Biochemist: The target is a bacterial c-type cytochrome, or possibly one domain of it: MGRCCFDSLERRFPAVAGLDAGYIAKQLADFKSGARKNISMEPFAQMLNDTQVKDVAAYYASLPMPERAAASGADPELLAHGERLALTGDWDRYVVSCVACHGPGSGGVGSVFPSLAGQHPEYLQTQLLAYRDGTRSNDPQDLMGAIARRMTDRDIDAVSAWLGAQPAPVRK

The starting design is a 68-residue minibinder: QSKRERLREFAREQRRKYGAEAERQLRRFGLLDYFFSEEYLESYSEREARRPFSQLFRFFGEQIRRLQ

The two are predicted to dock like this:
Amino acid sequence: MGRCCFDSLERRFPAVAGLDAGYIAKQLADFKSGARKNISMEPFAQMLNDTQVKDVAAYYASLPMPERAAASGADPELLAHGERLALTGDWDRYVVSCVACHGPGSGGVGSVFPSLAGQHPEYLQTQLLAYRDGTRSNDPQDLMGAIARRMTDRDIDAVSAWLGAQPAPVRK
Amino acid sequence: QSKRERLREFAREQRRKYGAEAERQLRRFGLLDYFFSEEYLESYSEREARRPFSQLFRFFGEQIRRLQ
Repeated sequence: MGRCCFDSLERRFPAVAGLDAGYIAKQLADFKSGARKNISMEPFAQMLNDTQVKDVAAYYASLPMPERAAASGADPELLAHGERLALTGDWDRYVVSCVACHGPGSGGVGSVFPSLAGQHPEYLQTQLLAYRDGTRSNDPQDLMGAIARRMTDRDIDAVSAWLGAQPAPVRK
Repeated sequence: QSKRERLREFAREQRRKYGAEAERQLRRFGLLDYFFSEEYLESYSEREARRPFSQLFRFFGEQIRRLQ
């Protein structure tokens, strides 16, 4: 009994409710054009015309952010490593902190820097790996790629776990 | 009234240290305007608010020098 691809994607698919509408619309457009790859999202996005892309983005942006249980039982040293990277970065390796671009509490800045706080750790990990290996490259000016290529596997695991454990931003 | 003005003075110091091009990149991505918004300024102490400026100016300043 196979699960459909949407079931297996829920942990890796971002919680889109409450994300910036401009960011969501850009991701849909990038899936549609092939600038961002995903076997499930490309055909879905390709079914939408430009008006429908805007409407879908606006709809999901208008939904309240879902409350997520923080991951418990995570290795405290891994979480401390992730916290340091997210809040301070690692300048010996030119890893800029997450909050420098993604804002206080990693709650998002405008349409370019999406909210990260409370996002599924597996999704964050997968996207950072995709930026690092170049399979995701729709970031402006290679900003995420440049950062991700400086991160080790442990760095990626640590920051993903820590960000996923943060409270989702309060909507305004 | 002056947290914003002190932060602007700090940003001018960072611009002098890392270059006008670094500041232009922050403005291009909306980061500079965001860090002077009431949302940002109400979220952090003055010391905490300065850290992203220094990190971003350094990041873009170093990236620009490496490309040149």

Structural biologist: The structures are computed rather than measured, so every effect on binding is a prediction too.

Biochemist: The first step changes the binder's Tyr44 to Ile, Arg58 to Glu, Phe59 to Tyr and Gln63 to Asn. On the target, Tyr44 touches Pro104, Arg58 lies against Trp91, Phe59 sits among Trp91, Val96, Leu143 and Ile147, and Gln63 hydrogen-bonds to Arg150. What happens?

Structural biologist: The predicted effect is neutral, so the starting design remains the incumbent, our best so far. Ile44 lets go of Pro104, while Glu58 stays against Trp91. Tyr59 loses Trp91 but hydrogen-bonds to the backbone of the target's Leu143. Asn63 gives up the Arg150 bond, and the binder's Leu67 meets the target's Gln141. Gains and losses may cancel.

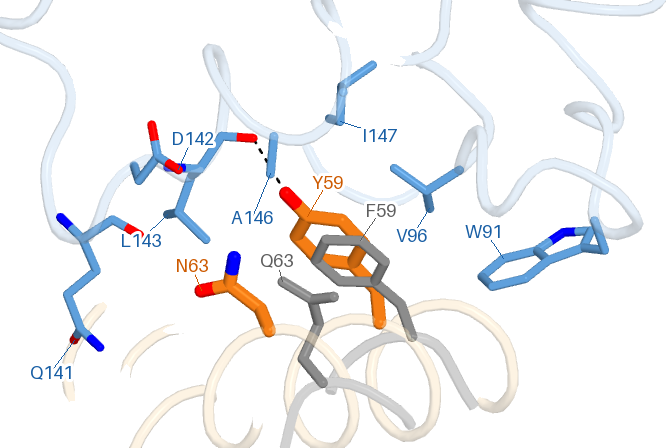
Phe59 to Tyr and Gln63 to Asn near the target's Trp91, Leu143 and Ile147, with old side chains gray, new ones orange and target residues blue. Here and below, any dashes link polar atoms that lie close in one sampled model; the text counts only contacts that most of the models share.

Biochemist: The binder's Leu31, in helix 3, nestles against the target's Cys101, Val109 and Phe113. What about Leu31 to Gln?

Structural biologist: It ranks about the same and is not kept. A polar amide seems an odd partner for that nonpolar patch, but its placement is too uncertain to explain the tolerance.

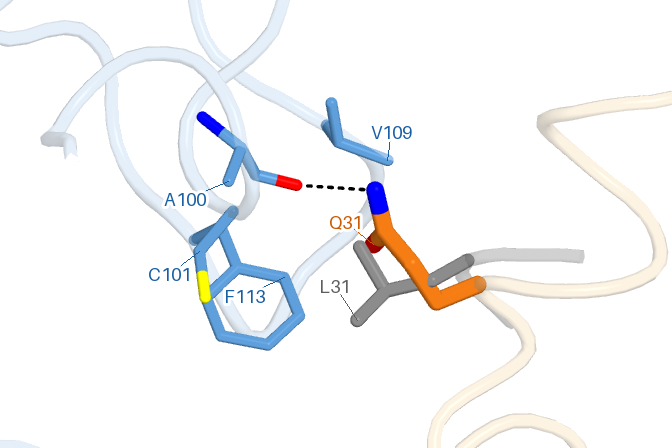
Leu31 to Gln beside the target's Cys101, Val109 and Phe113.

Biochemist: Next come Tyr40 to Glu, Gln55 to Arg, Arg58 to Met and Phe60 to Pro. Tyr40 rests on the target's Pro104, Arg58 on Trp91 and Phe60 on Leu143. Gln55 touches Trp91 and Ala100 and hydrogen-bonds to Ser97 and the Thr88 backbone.

Structural biologist: The set is computed to be unfavorable, and no reliable binding geometry emerges. Proline lacks a backbone NH and could disrupt the binder's helix 5, but any of these mutations might contribute.

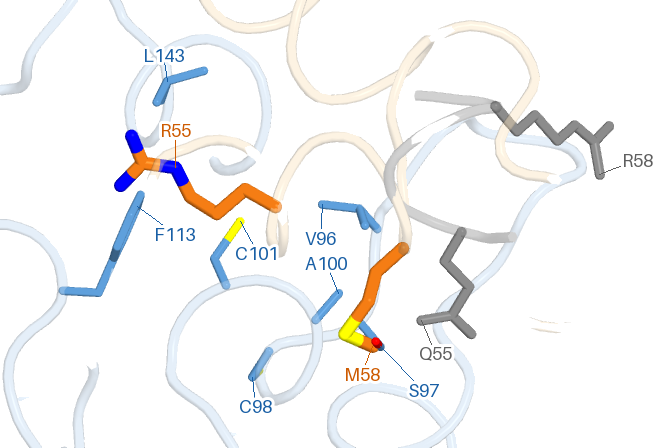
Gln55 to Arg and Arg58 to Met, overlaid on the earlier pose, with the target's Ser97, Ala100 and Phe113.

Biochemist: How does Leu31 to Val fare against Cys101, Val109 and Phe113?

Structural biologist: The ranking is essentially unchanged, and leucine stays. Valine's contacts are unresolved, but with glutamine also tolerated, this position probably does not depend on leucine's exact shape.

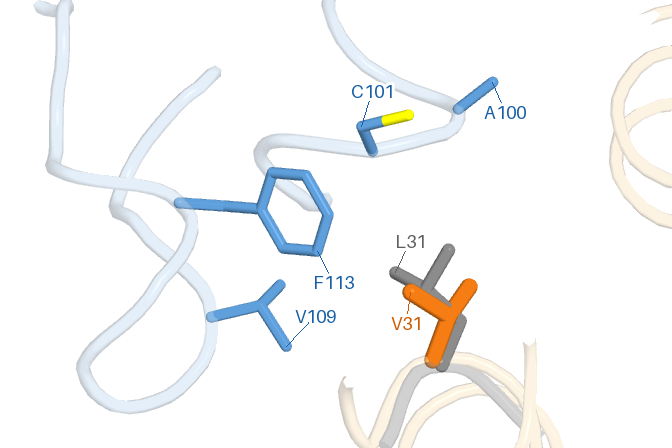
Leu31 to Val with the target's Cys101, Val109 and Phe113.

Biochemist: Take Gln55 to Leu alone, at the residue that hydrogen-bonds to the target's Ser97 and Thr88.

Structural biologist: That is predicted to destabilize the complex. The pose is doubtful, but leucine's side chain cannot hydrogen-bond, so it plausibly leaves those polar groups without a partner.

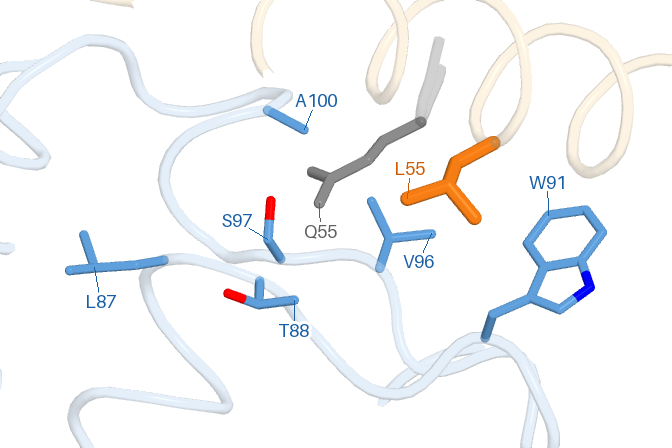
Gln55 to Leu near the target's Thr88, Trp91 and Ser97.

Biochemist: And Phe59 to Leu, where the ring fits among the target's Trp91, Val96, Leu143 and Ile147?

Structural biologist: It ranks worse, with no dependable picture of its contacts. Tyrosine was tolerated here in a combination, so my inference is that this hydrophobic pocket prefers a broad aromatic ring to a smaller branched chain.

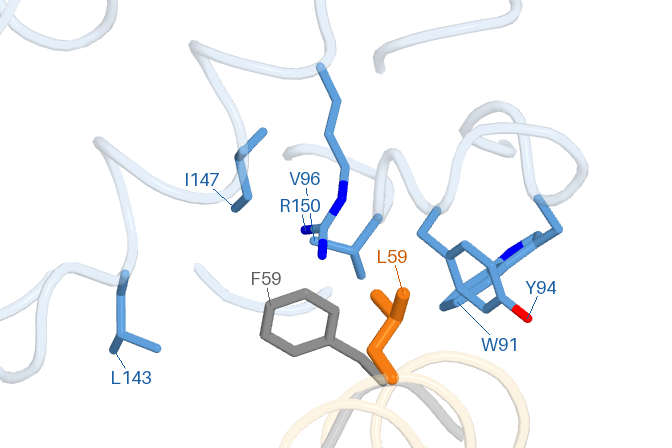
Phe59 to Leu, superimposed on the earlier pose, among the target's Trp91, Val96, Leu143 and Ile147.

Biochemist: This step combines Gln25 to Ile, Leu31 to Lys, Tyr34 to Lys and Arg66 to Lys. Gln25 grazes the target's Gln141, Leu31 covers Cys101, Val109 and Phe113, and Tyr34 contacts Pro104 and Val109. Arg66 lies against Tyr94, near the like-charged Arg150.

Structural biologist: The predicted effect is negative, and the docking is uncertain. Lysines at 31 and 34 would bring charge onto a largely nonpolar surface, which could be costly, though neither is tested alone.

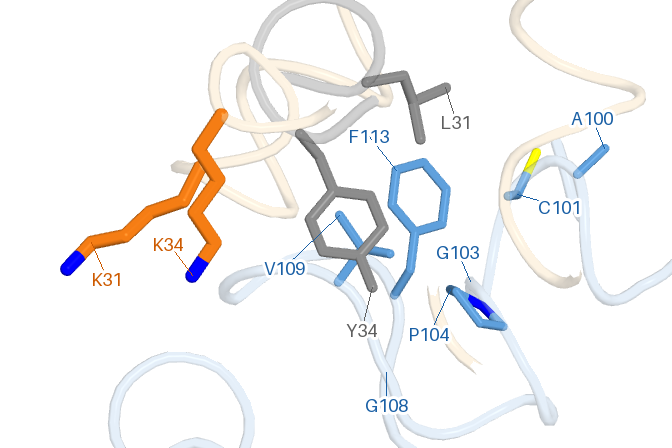
Leu31 to Lys and Tyr34 to Lys, placed on the earlier pose, near the target's Pro104, Val109 and Phe113.

Biochemist: What of Leu31 to Trp, Phe35 to Tyr, Tyr40 to Val and Gln55 to His? Phe35 only brushes the target's Ala100. Leu31 has its nonpolar patch, Tyr40 has Pro104, and Gln55 has its bonds to Thr88 and Ser97.

Structural biologist: Together they rank worse than the incumbent. Tryptophan might crowd the patch and valine might fall short of Pro104, but without a trustworthy pose these are guesses.

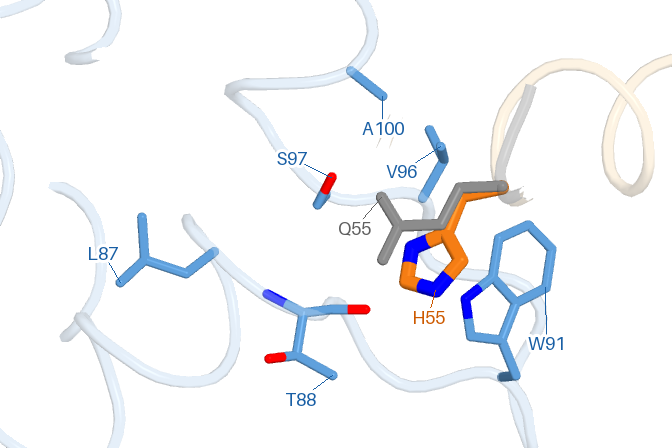
Gln55 to His, overlaid on the earlier pose, beside the target's Thr88, Trp91 and Ser97.

Biochemist: Suppose the only mutation is Gln55 to Tyr, beside the target's Trp91 and Ser97.

Structural biologist: The computed effect is negligible, so glutamine stays. Unlike leucine, tyrosine offers a hydrogen-bonding group and an aromatic face, which might make up for the lost amide. Where it actually sits is unclear.

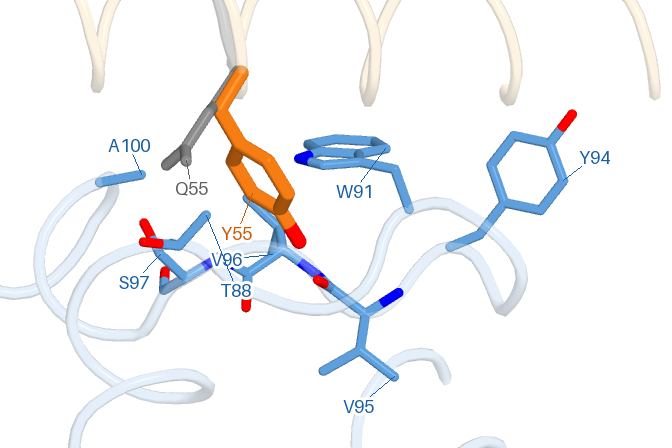
Gln55 to Tyr, set on the earlier pose, with the target's Trp91, Ser97 and Ala100.

Biochemist: The binder's Glu62, in helix 5, leans on the target's Tyr94. What does Glu62 to Asp do?

Structural biologist: It is computed to be unfavorable, and the model does not settle on a pose. Aspartate keeps the charge but is a methylene shorter, so it may offer the ring less surface.

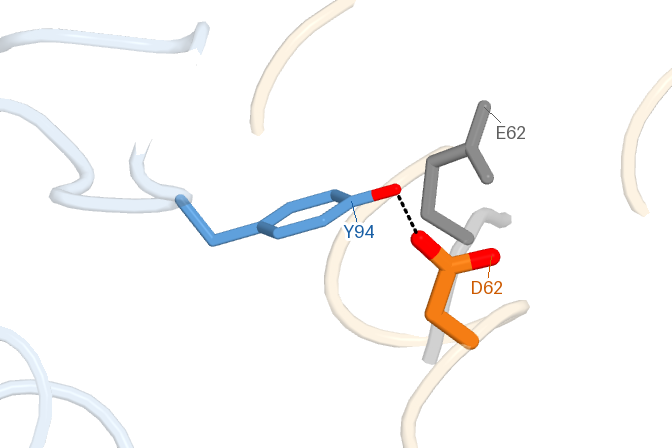
Glu62 to Asp next to the target's Tyr94.

Biochemist: Now Gln55 to Glu, changing the amide that bonds to the target's Ser97 and Thr88 backbone into a carboxylate.

Structural biologist: The predicted effect is large and positive, and this becomes the incumbent. Glu55 hydrogen-bonds to Trp91 and to both the side chain and backbone of Ser97, while touching Trp91, Val96 and Ala100. The Thr88 bond goes, and elsewhere the binder's Gln25 bonds to the target's Gln141. A carboxylate is a strong acceptor with glutamine's reach, so it likely suits the indole NH and serine donors better.

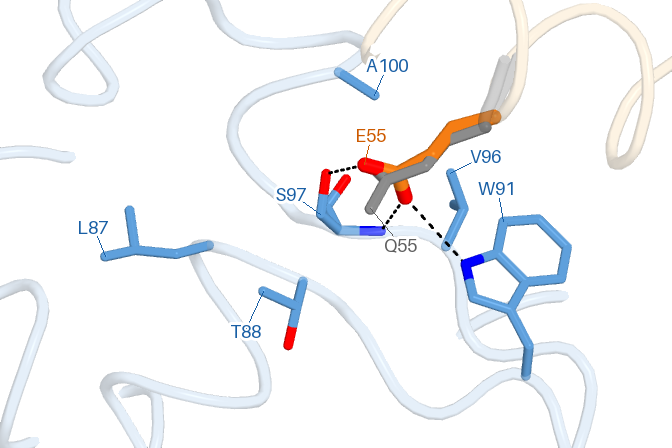
Gln55 to Glu among the target's Trp91, Val96, Ser97 and Ala100.

Biochemist: With Glu55 in place, how does Glu62 to Asp go at the Tyr94 contact?

Structural biologist: Again it ranks worse, so Glu62 stays. Asp62 still touches Tyr94, so outright loss of that contact is not the explanation. A subtler fit or aspartate's lower helix propensity could be.

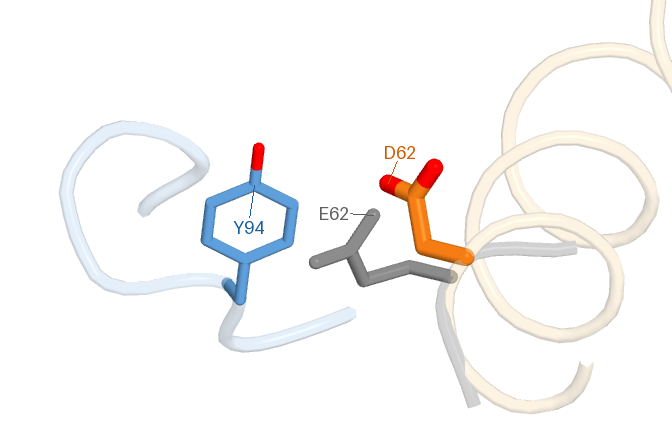
Glu62 to Asp against the target's Tyr94.

Biochemist: What about Tyr40 to Phe, in helix 4, which removes the hydroxyl from a ring resting on the target's Pro104?

Structural biologist: The mutation is predicted to destabilize the complex and is dropped. Phe40 keeps the Pro104 contact, and the binder's Arg51 even gains a hydrogen bond to the backbone of the target's Leu87. The contacts do not account for this result.

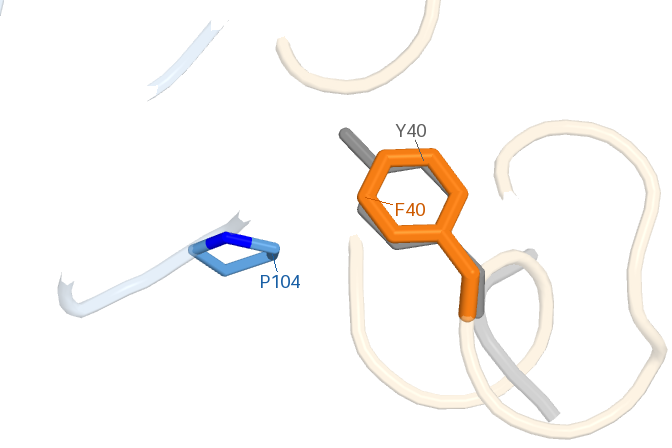
Tyr40 to Phe beside the target's Pro104.

Biochemist: Consider Leu31 to Trp, Tyr44 to Val, Glu55 to Tyr and Phe60 to Leu. On the target, Leu31 meets Cys101, Val109 and Phe113, Tyr44 meets Pro104, Glu55 bonds to Trp91 and Ser97, and Phe60 touches Leu143.

Structural biologist: This ranks far worse, and the binder cannot be placed with confidence. Losing the carboxylate is a likely contributor, since tyrosine at 55 only matched glutamine earlier, but the other mutations may add to the cost.

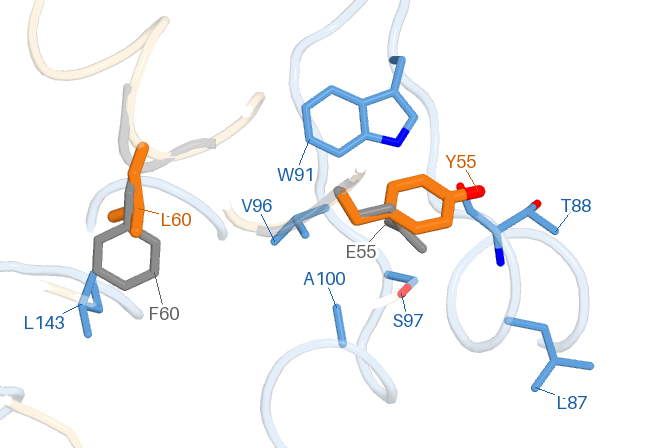
Glu55 to Tyr and Phe60 to Leu, laid over the earlier pose, near the target's Trp91, Ser97 and Leu143.

Biochemist: Then there is Phe53 to Ile, Leu56 to Ala, Glu62 to Asp and Gln63 to Arg. In the incumbent, Phe53 has no lasting contact with the target, Leu56 touches Ala100, Glu62 touches Tyr94, and Gln63 only skims Ala146 and Arg150.

Structural biologist: The combination is computed to be favorable, and all of it passes into the new incumbent. Arg63 hydrogen-bonds to the backbone of the target's Gln141 and lies along Leu143. Ile53 stays clear of the target, Ala56 just reaches Ala100, and Asp62 keeps Tyr94. The binder's Ser43 gains Pro104, while Phe35 and Glu55 lose Ala100, and Glu55 loses its bond to the Ser97 backbone. Arginine's long reach is a plausible source of the gain, but nothing isolates it. Asp62, unfavorable twice alone, may simply be carried along.

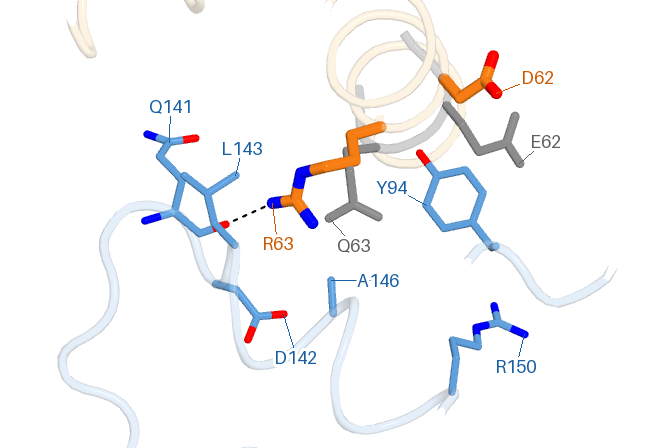
Gln63 to Arg and Glu62 to Asp with the target's Tyr94, Gln141 and Leu143.

Biochemist: The binder's Gln25, in helix 2, now makes only glancing contact with the target's Gln141. What does Gln25 to Glu bring?

Structural biologist: No appreciable change is predicted, and the incumbent stands. Glu25 is just as marginal a contact, probably too peripheral for its charge to matter.

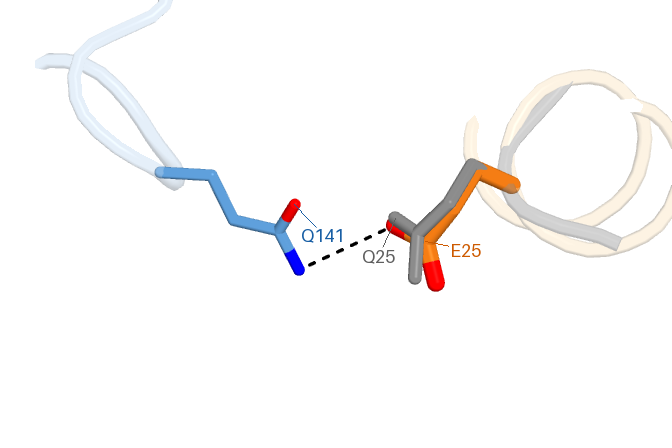
Gln25 to Glu near the target's Gln141.

Biochemist: Which design is best overall?

Structural biologist: The one carrying Phe53 to Ile, Gln55 to Glu, Leu56 to Ala, Glu62 to Asp and Gln63 to Arg. It ranks far better than the start, and its interface is modeled with confidence.

Its sequence is: QSKRERLREFAREQRRKYGAEAERQLRRFGLLDYFFSEEYLESYSEREARRPISEAFRFFGDRIRRLQ

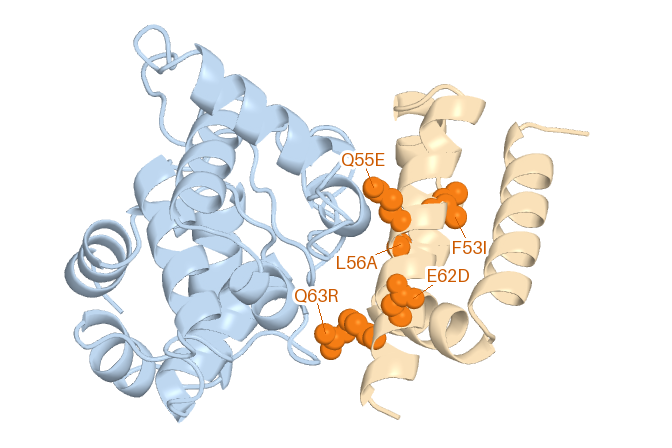
The whole final complex, with the target pale blue, the binder pale orange and side chains that differ from the start as orange spheres.

Biochemist: So what does this target want from a binder?

Structural biologist: The predictions favor an interface centered on the binder's helix 5. The clearest preference is glutamate at 55, accepting hydrogen bonds from the target's Trp91 and Ser97. Position 59 appears to need an aromatic ring against Trp91, Tyr94, Val96 and Ile147. Arginine at 63, reaching the Gln141 backbone and Leu143, belongs to the best design, though its own contribution is unproven.

Around that core, the models place the binder's Phe29 and Leu31 on the nonpolar surface around the target's Phe113, Phe60 on Leu143, and Tyr34, Tyr40 and Tyr44 around Pro104. Position 40 prefers tyrosine to phenylalanine, whereas 31 tolerates valine or glutamine and 25 accepts glutamate.

The predictions argue against leucine at 55 or 59, and against shortening Glu62 to Asp on its own. More tentatively, since the evidence comes from combinations, they discourage proline within helix 5, lysines facing the nonpolar patch and tryptophan at 31.